# Designing a minibinder for a Nostocales hydrogenase maturation protease

Target sequence: MQPVIVIGYGNELRGDDAIGQQVAKVVKYWCLSSVESIAIHQLTPELAEPLANSRLAIFVDACINSQSHEVQVQPLLPNESNTINPHTSDPRTLLSLAQFLYGNSPKAWLITVPGENFKLCDRISLTAQKGITTALSKIMQILEQNNNSWMNSE

Starting binder: QKILTETQKKMIKNMLSYLKDKAKLVEESENPEDIEFTDDEIIINMTLIDLFGEDEETFREQLAEILGDDEDDEEVDKYVKLYNLFFSKIQ

A model of the two together, with the target as the first chain:
């Protein structure tokens, strides 16, 4: 059974940019054997291998400029044209790299959580705390929907 | 929402296990209002509120079902105290 991978990323020293890592840490506390959860400062090309070995990937990131102030969930597809900039890594670039290097890329989702404070600070705002809770609920929903899909092979 | 899956019950049990030491601290404290929560504890408590709502009675009933009632009335009470303290702090 191929695992699900959750990747929460961001700079924990920059206030609400810690959102992604905090979500991933709580998912680790769920202790689901079929779910690997990674909290990381930034996306790196070495993630392409675990991505290629997963059936489902969920990326979690903070959103600086949010018109709606809502948690967003969107499907991701590999980015065909842009694999070059590791310092500003786009999860679509990692999906493309997984496909290119290992011949496989998972079904993927990006969850973006609005933050308010991204200054040098080791605390997250109340708004970010609520957004993290919503993101966790969305991850639960994605896992339940895809768990039924994994259990049934039509 | 209403009916928890076995996976959701496992997730909740593991989150509650993370809070076990905090619940004990709250029960034993003479001044529980002075107790501070870490970011992880805040997020876990907020997740439990999102799952069970603000209603103490509902939280207690769901928790008792998840933890098993016969041996754990005192443990359930500890978690209910923690839940109420946390909820009062976010008002």
């Amino acid at each position: 059974m191929q695992p699900v991978i959750v990747i929460g990323y961001g700079n924990e020293l920059r206030g609400d940019d810690a959102i992604g890592q905090q979500v991933a840490k709580v998912v680790k506390y769920w202790c689901l054997s079929s779910v690997e959860s990674i909290a990381i400062h930034q996306l790196t090309p070495e993630l392409a291998e675990p991505l290629a070995n997963s059936r489902l990937a969920i990326f979690v990131d903070a959103c600086i400029n949010s018109q709606s102030h809502e948690v967003q969930v969107q499907p991701l597809l590999p980015n065909e044209s842009n694999t070059i900039n590791p310092h500003t890594s786009d999860p679509r670039t990692l999906l493309s790299l997984a496909q290119f290097l290992y011949g496989n890329s998972p079904k993927a989702w990006l969850i973006t959580v609005p933050g308010e404070n991204f200054k040098l600070c080791d605390r997250i705002s109340l708004t970010a705390q609520k957004g993290i809770t919503t993101a966790l609920s969305k991850i639960m929903q994605i896992l339940e929907q895809n768990n039924n899909s994994w259990m049934n092979s039509e | 929402q209403k009916i928890l899956t076995e996976t959701q019950k496992k997730m909740i049990k593991n989150m509650l296990s993370y809070l076990k030491d905090k619940a004990k601290l709250v029960e034993e404290s003479e001044n529980p209002e002075d107790i501070e929560f870490t970011d992880d504890e805040i997020i876990i408590n907020m997740t439990l509120i999102d799952l069970f709502g603000e209603d103490e009675e509902t939280f207690r009933e769901q928790l008792a079902e998840i933890l098993g009632d016969d041996e754990d009335d005192e443990e359930v009470d500890k978690y209910v105290k923690l839940y109420n303290l946390f909820f009062s702090k976010i008002q």

All structures and outcomes here are computer predictions, not measurements.

## Isoleucine 43 to methionine

The binder's Ile43, in helix 2, rests against the target's Val26, Gln129 and Ile132. With methionine there, the design is predicted to bind less strongly than the start, which remains the current lead. No reliable bound arrangement emerges; the longer chain may fit poorly between these residues.

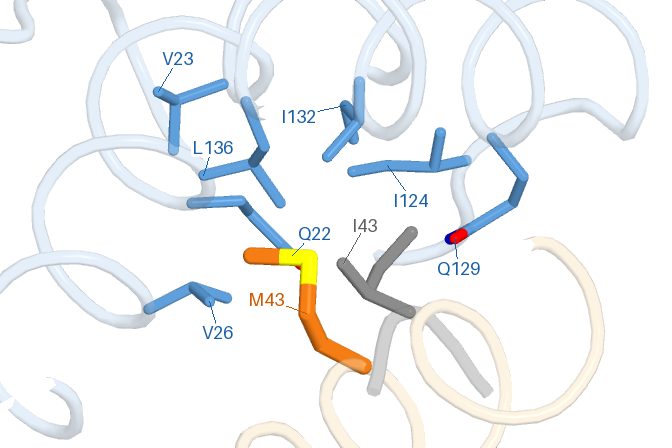
Isoleucine 43 to methionine near Val26, Gln129 and Ile132, with the old side chain gray, the new one orange and target residues blue. These views use one predicted model apiece and draw its polar contacts as dashes; the discussion ignores those that don't recur across predictions.

## Asparagine 14 to aspartate, aspartate 40 to methionine

Asn14, in helix 1, hydrogen-bonds to the backbone of target Trp30 and touches Cys31. Asp40, in helix 2, hydrogen-bonds to target Gln22 and Tyr29. This variant is a weaker predicted binder than the current lead, and its placement is uncertain. Either swap could disrupt hydrogen bonding.

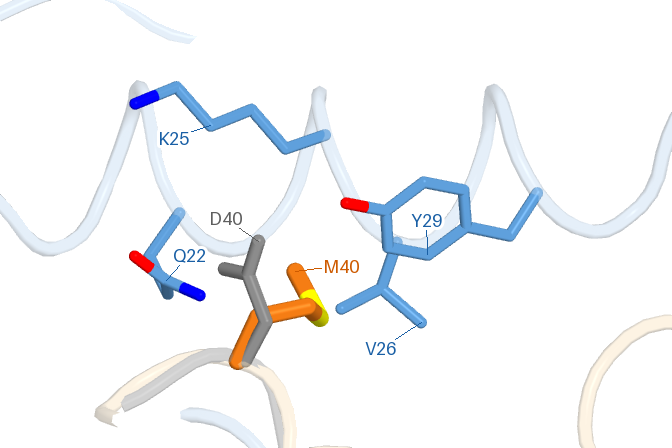
Aspartate 40 to methionine, overlaid on the earlier pose, near Gln22 and Tyr29.

## Lysine 10 to arginine, isoleucine 42 to phenylalanine

Lys10 hydrogen-bonds to the backbone of target Cys31, and Ile42 lies against target Gln129. The predicted grip is looser than before, with no dependable pose. Both replacements are bulkier, but their effects cannot be separated.

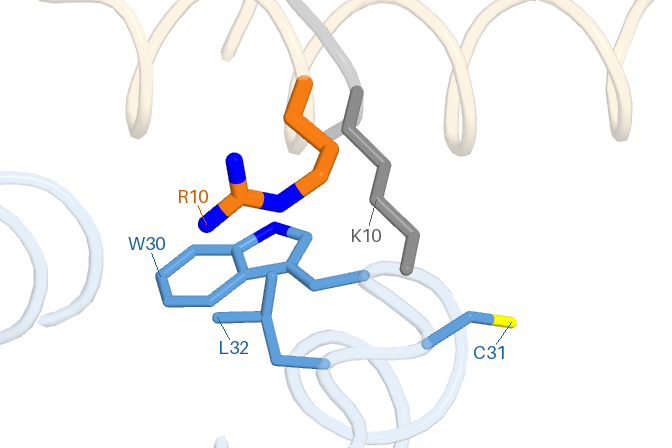
Lysine 10 to arginine near Trp30, Cys31 and Leu32.

## Asparagine 14 to serine

This swap changes only Asn14, the partner of the target's Trp30 backbone. The design is expected to bind less strongly than the current lead and cannot be placed reliably. Serine may be too short to make the hydrogen bond.

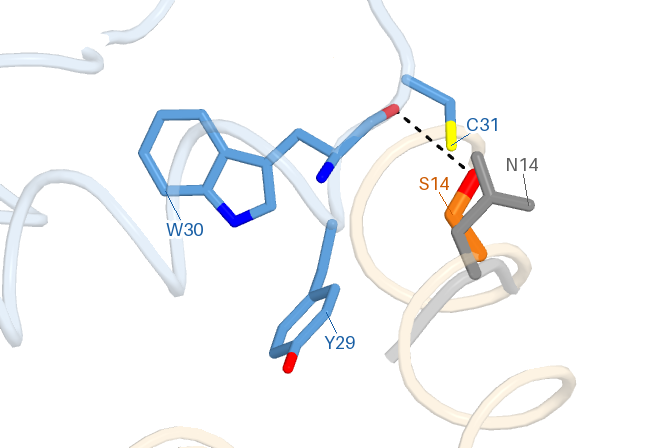
Asparagine 14 to serine near Tyr29, Trp30 and Cys31.

## Isoleucine 44 to valine

Ile44, in helix 2, leans on target Tyr29. The valine variant is a weaker predicted binder, again without a settled pose. One carbon shorter, valine may not reach the ring.

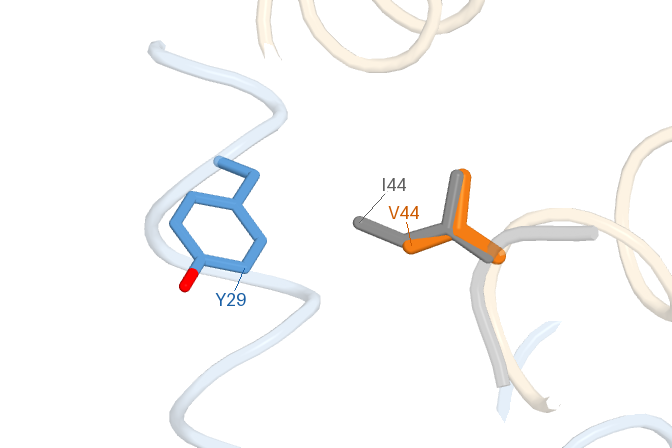
Isoleucine 44 to valine beside Tyr29.

## Threonine 7 to valine

Thr7, early in helix 1, touches target Leu32. With valine, the modelled grip is about as tight as before, so the lead keeps threonine. Valine meets target Glu144, Trp150 and Met151 instead, apparently an even trade for a side chain of similar size.

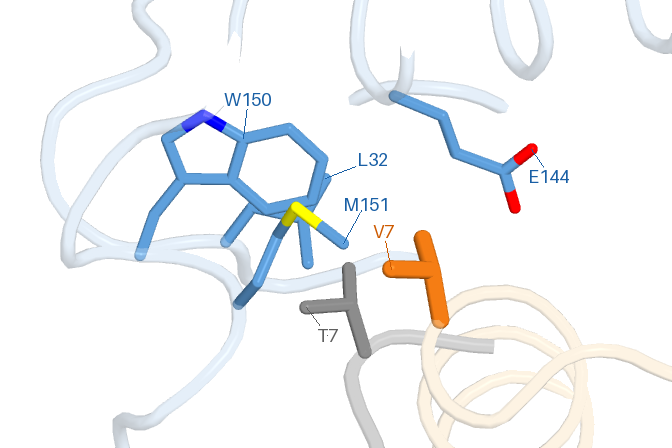
Threonine 7 to valine among Leu32, Glu144, Trp150 and Met151.

## Methionine 11 to tryptophan, methionine 46 to threonine

Met11, in helix 1, sits among target Trp30, Leu32 and Met140, while Met46, in helix 2, lies along target Gln129 and Lys130. Predicted binding falls below the current lead's, and the pose is unresolved. Tryptophan may crowd its site, or threonine may fall short of its partners.

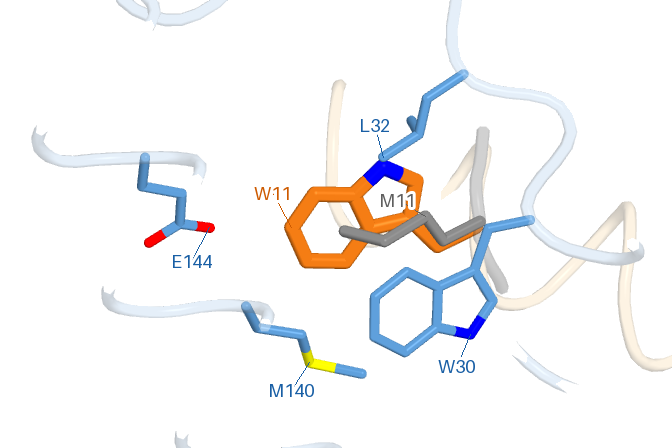
Methionine 11 to tryptophan near Trp30, Leu32 and Met140.

## Tyrosine 18 to aspartate, aspartate 40 to alanine

The binder's Tyr18 and Asp40 both touch target Tyr29, and Asp40 also hydrogen-bonds to it and to Gln22. This variant is a weaker predicted binder, with no trustworthy placement. Losing the aromatic ring, the hydrogen bonds or both could be responsible.

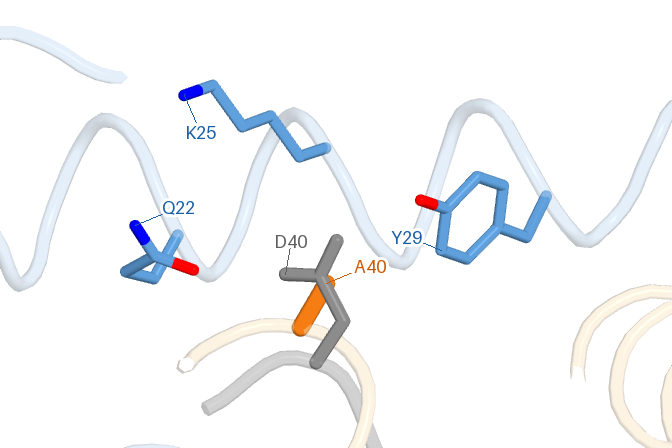
Aspartate 40 to alanine near Gln22, Lys25 and Tyr29.

## Methionine 11 to valine

Here Met11 alone changes, amid the target's Trp30, Leu32 and Met140. The predicted grip is far tighter, and this design becomes the current lead.

Valine keeps all three partners. Nearby, Thr5 and Lys10 gain contact with target Glu144 and Leu32 respectively, while Asn14 leaves target Cys31. A compact hydrophobic side chain may let helix 1 seat better, with less flexibility to lose on binding.

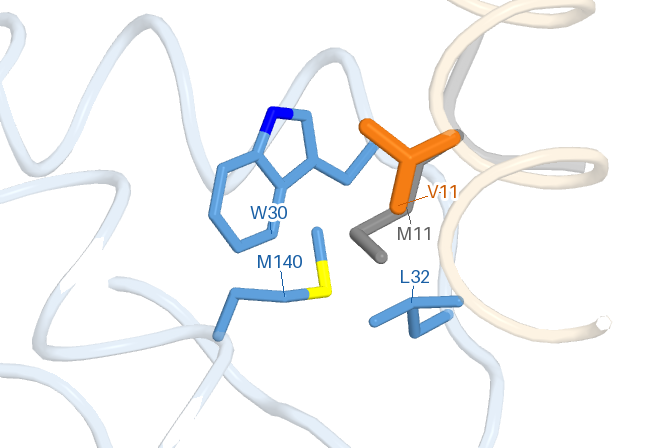
Methionine 11 to valine among Trp30, Leu32 and Met140.

## Valine 11 to glutamine

Val11 occupies that same hydrophobic patch on the target. With glutamine, the design is predicted to bind less strongly than the current lead. Its partners are unchanged, so the likely cost lies in placing a longer, polar side chain among greasy ones.

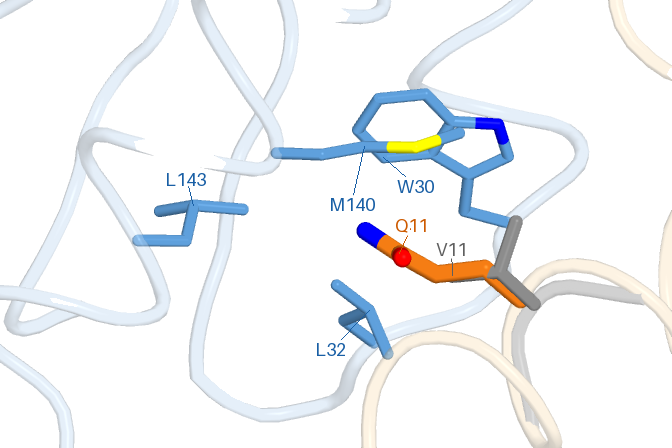
Valine 11 to glutamine near Trp30, Leu32 and Met140.

## Asparagine 14 to aspartate, tyrosine 18 to tryptophan

Asn14 touches target Trp30 and hydrogen-bonds to its backbone; Tyr18 rests on target Tyr29. This variant is a far weaker predicted binder, and no credible pose remains. Aspartate lacks asparagine's hydrogen-bond donor and tryptophan needs more room, so either could contribute.

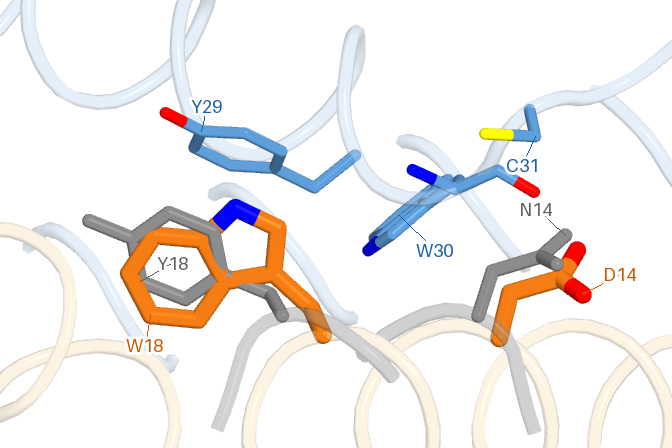
Asparagine 14 to aspartate and tyrosine 18 to tryptophan near Tyr29, Trp30 and Cys31.

## Threonine 7 to leucine, isoleucine 43 to valine

In the current lead, Thr7 touches target Glu144, and Ile43 meets target Val26, Gln129 and Ile132. The modelled grip is tighter, and both swaps are carried forward.

Leu7 reaches the target's Leu32, Met140, Leu143, Glu144 and Trp150, although Val11 loses touch with Leu32. Val43 contacts target Gln22, Val26 and Ile132. The binder's Asp39 gains a salt bridge to target Arg123 and a hydrogen bond to Gln129. Leucine may fill a hydrophobic hollow while valine lets helix 2 settle, but neither swap can claim the gain alone.

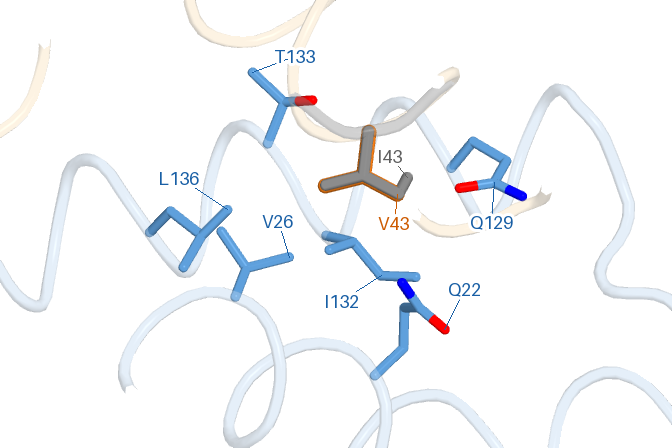
Isoleucine 43 to valine near Gln22, Val26, Gln129 and Ile132.

## Isoleucine 44 to valine in the current lead

Ile44 now touches both Val26 and Tyr29 of the target. With valine, the design is expected to bind less strongly. Val44 keeps Val26 but loses Tyr29, and the binder's Leu51 loses target Met140. Again, reaching the ring seems to matter.

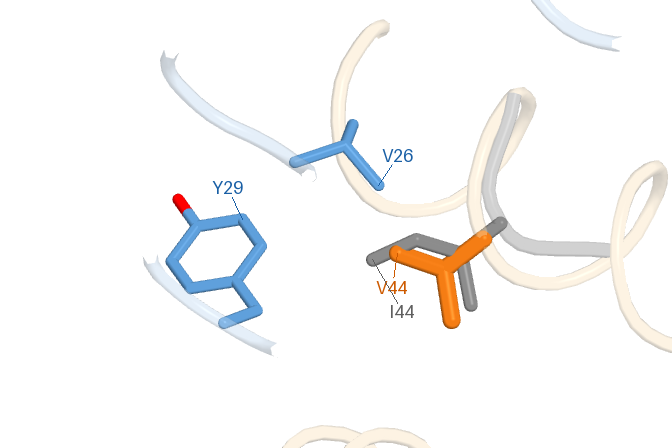
Isoleucine 44 to valine beside Val26 and Tyr29.

## Isoleucine 44 to methionine

The same Ile44, against target Val26 and Tyr29, becomes methionine. The variant is a stronger predicted binder and takes over as the current lead.

Met44 touches only Tyr29. Asp40 also loses its hydrogen bond to that tyrosine, and Val43 leaves target Gln22, so added contacts do not explain the gain. Methionine's flexible, sulfur-containing chain may simply fit the aromatic ring better.

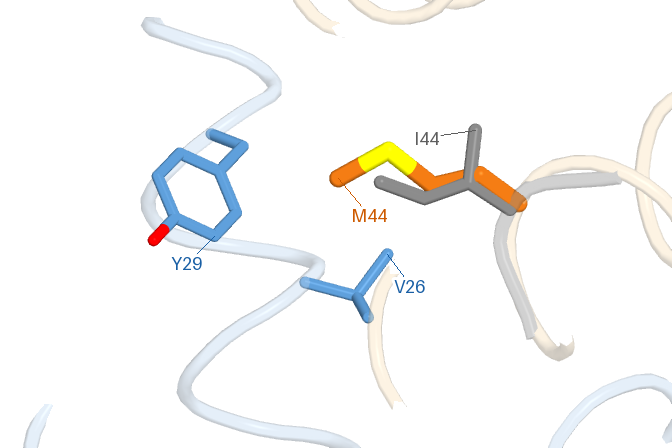
Isoleucine 44 to methionine beside Val26 and Tyr29.

## Lysine 10 to arginine, threonine 47 to glutamate

Lys10 touches target Leu32 and forms a salt bridge with Glu154. Thr47, in helix 2, only grazes target Thr133, Leu136 and Met140. The predicted grip is looser, and neither swap is kept.

Arg10 retains both partners, while Glu47 hydrogen-bonds to target Trp30 and touches Leu136. Other contacts appear too, including Asp40's hydrogen bond to target Tyr29. Burying glutamate's charge may outweigh these gains, though arginine could also be at fault.

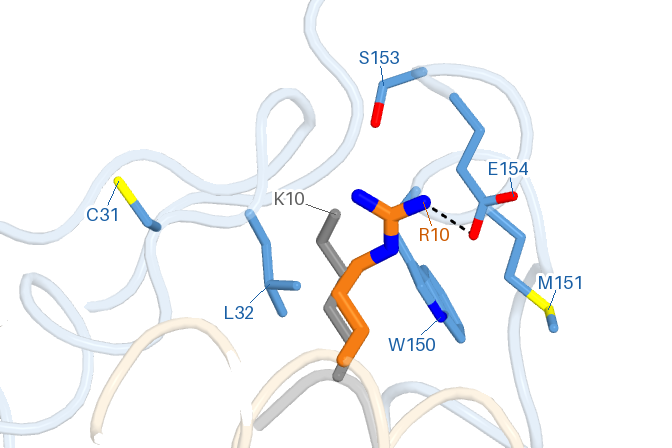
Lysine 10 to arginine near Leu32, Trp150 and Glu154.

## Aspartate 73 to glycine

Asp73, in helix 4, has no lasting contact with the target. The variant is predicted to bind about as strongly as the current lead, which stands. Glycine makes no steady contact either, consistent with a position outside the interface.

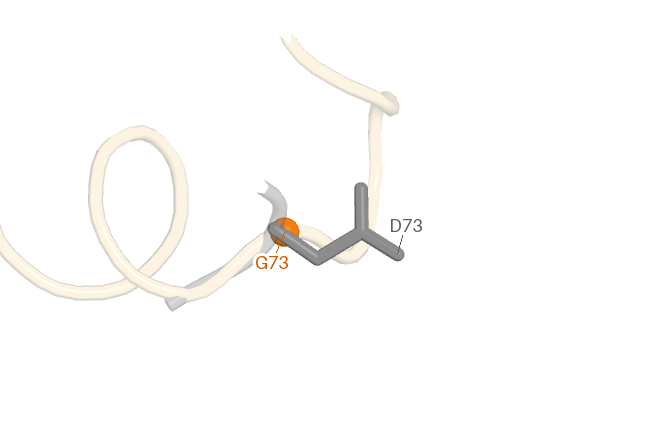
Aspartate 73 to glycine, with no target residue close enough to show.

## Isoleucine 42 to valine

Ile42 lies against target Gln129. The valine variant is about equal to the current lead in predicted binding and is not adopted. It keeps the contact, suggesting that isoleucine's extra carbon adds little.

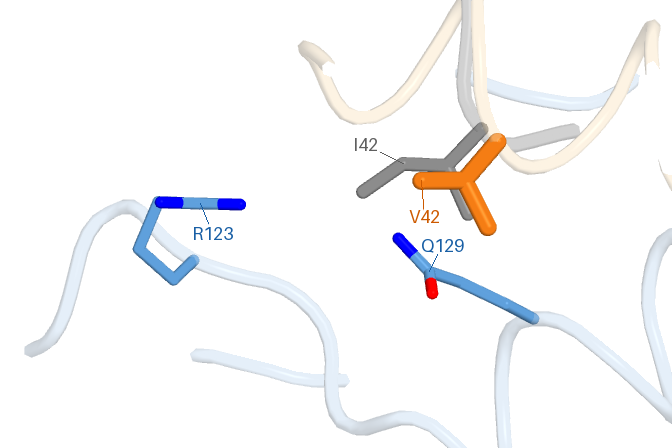
Isoleucine 42 to valine near Arg123 and Gln129.

## Aspartate 40 to glutamate

Asp40 hydrogen-bonds to target Gln22. With glutamate, the modelled grip is essentially unchanged, and the lead keeps aspartate. Glu40 touches Gln22 without the hydrogen bond, while Asp39 gains packing against target Arg123 and Ile124; these changes may cancel.

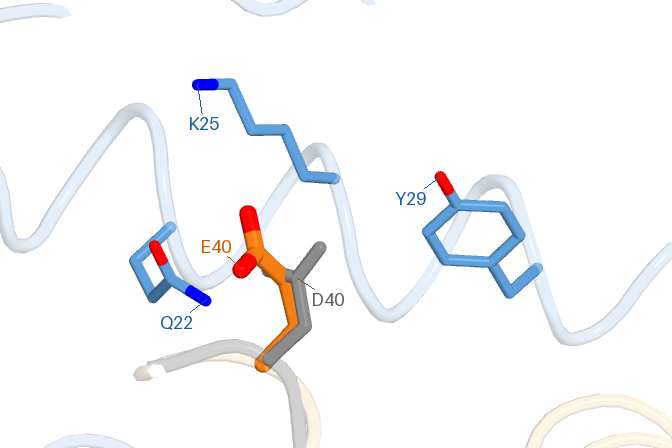
Aspartate 40 to glutamate near Gln22, Lys25 and Tyr29.

## The final design

The best design carries four swaps: threonine 7 to leucine, methionine 11 to valine, isoleucine 43 to valine and isoleucine 44 to methionine. It is predicted to bind far more strongly than the start, with a confidently modelled interface.

Final sequence: QKILTELQKKVIKNMLSYLKDKAKLVEESENPEDIEFTDDEIVMNMTLIDLFGEDEETFREQLAEILGDDEDDEEVDKYVKLYNLFFSKIQ

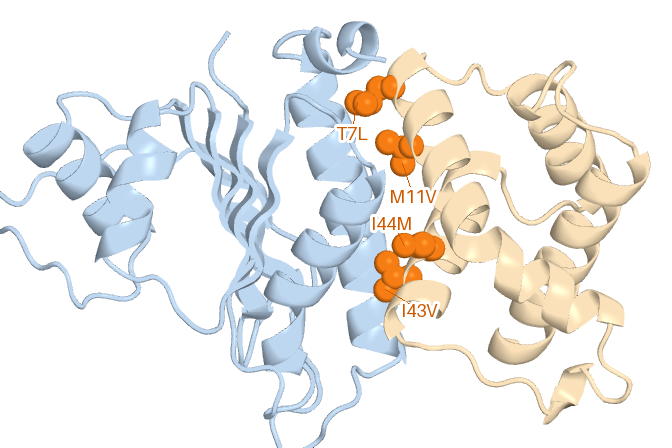
The final complex, with the target pale blue, the binder pale orange and the changed side chains as orange spheres.

## What this target wants

Along binder helix 1, the predictions favor a compact hydrophobic residue at position 11, with valine against target Trp30 and Met140. Leucine suits the neighboring hydrophobic patch at position 7, though it is tested only together with Val43. Asn14 is worth keeping for its bond to the target's Trp30 backbone. The best design also retains Met15 on target Trp30, Tyr18 on target Tyr29 and Lys10 paired with target Glu154.

Along helix 2, they favor a short, branched side chain at position 43, facing target Val26 and Ile132. Position 44 needs a hydrophobic residue long enough to reach target Tyr29, with methionine the best tried. Asp39 and Asp40 supply polar links to the target's Arg123, Gln129 and Gln22, while Met46 and Asp50 rest against target Thr133. Conservative swaps at 40 and 42 are tolerated.

The predictions argue against glutamine or methionine at 11, serine at 14, methionine at 43 and valine at 44. Aspartate at 14, arginine at 10, tryptophan at 11 or 18 and glutamate at 47 are suspect, but appear only in paired swaps. Throughout, the fit of a side chain seems to matter more than how many neighbors it touches.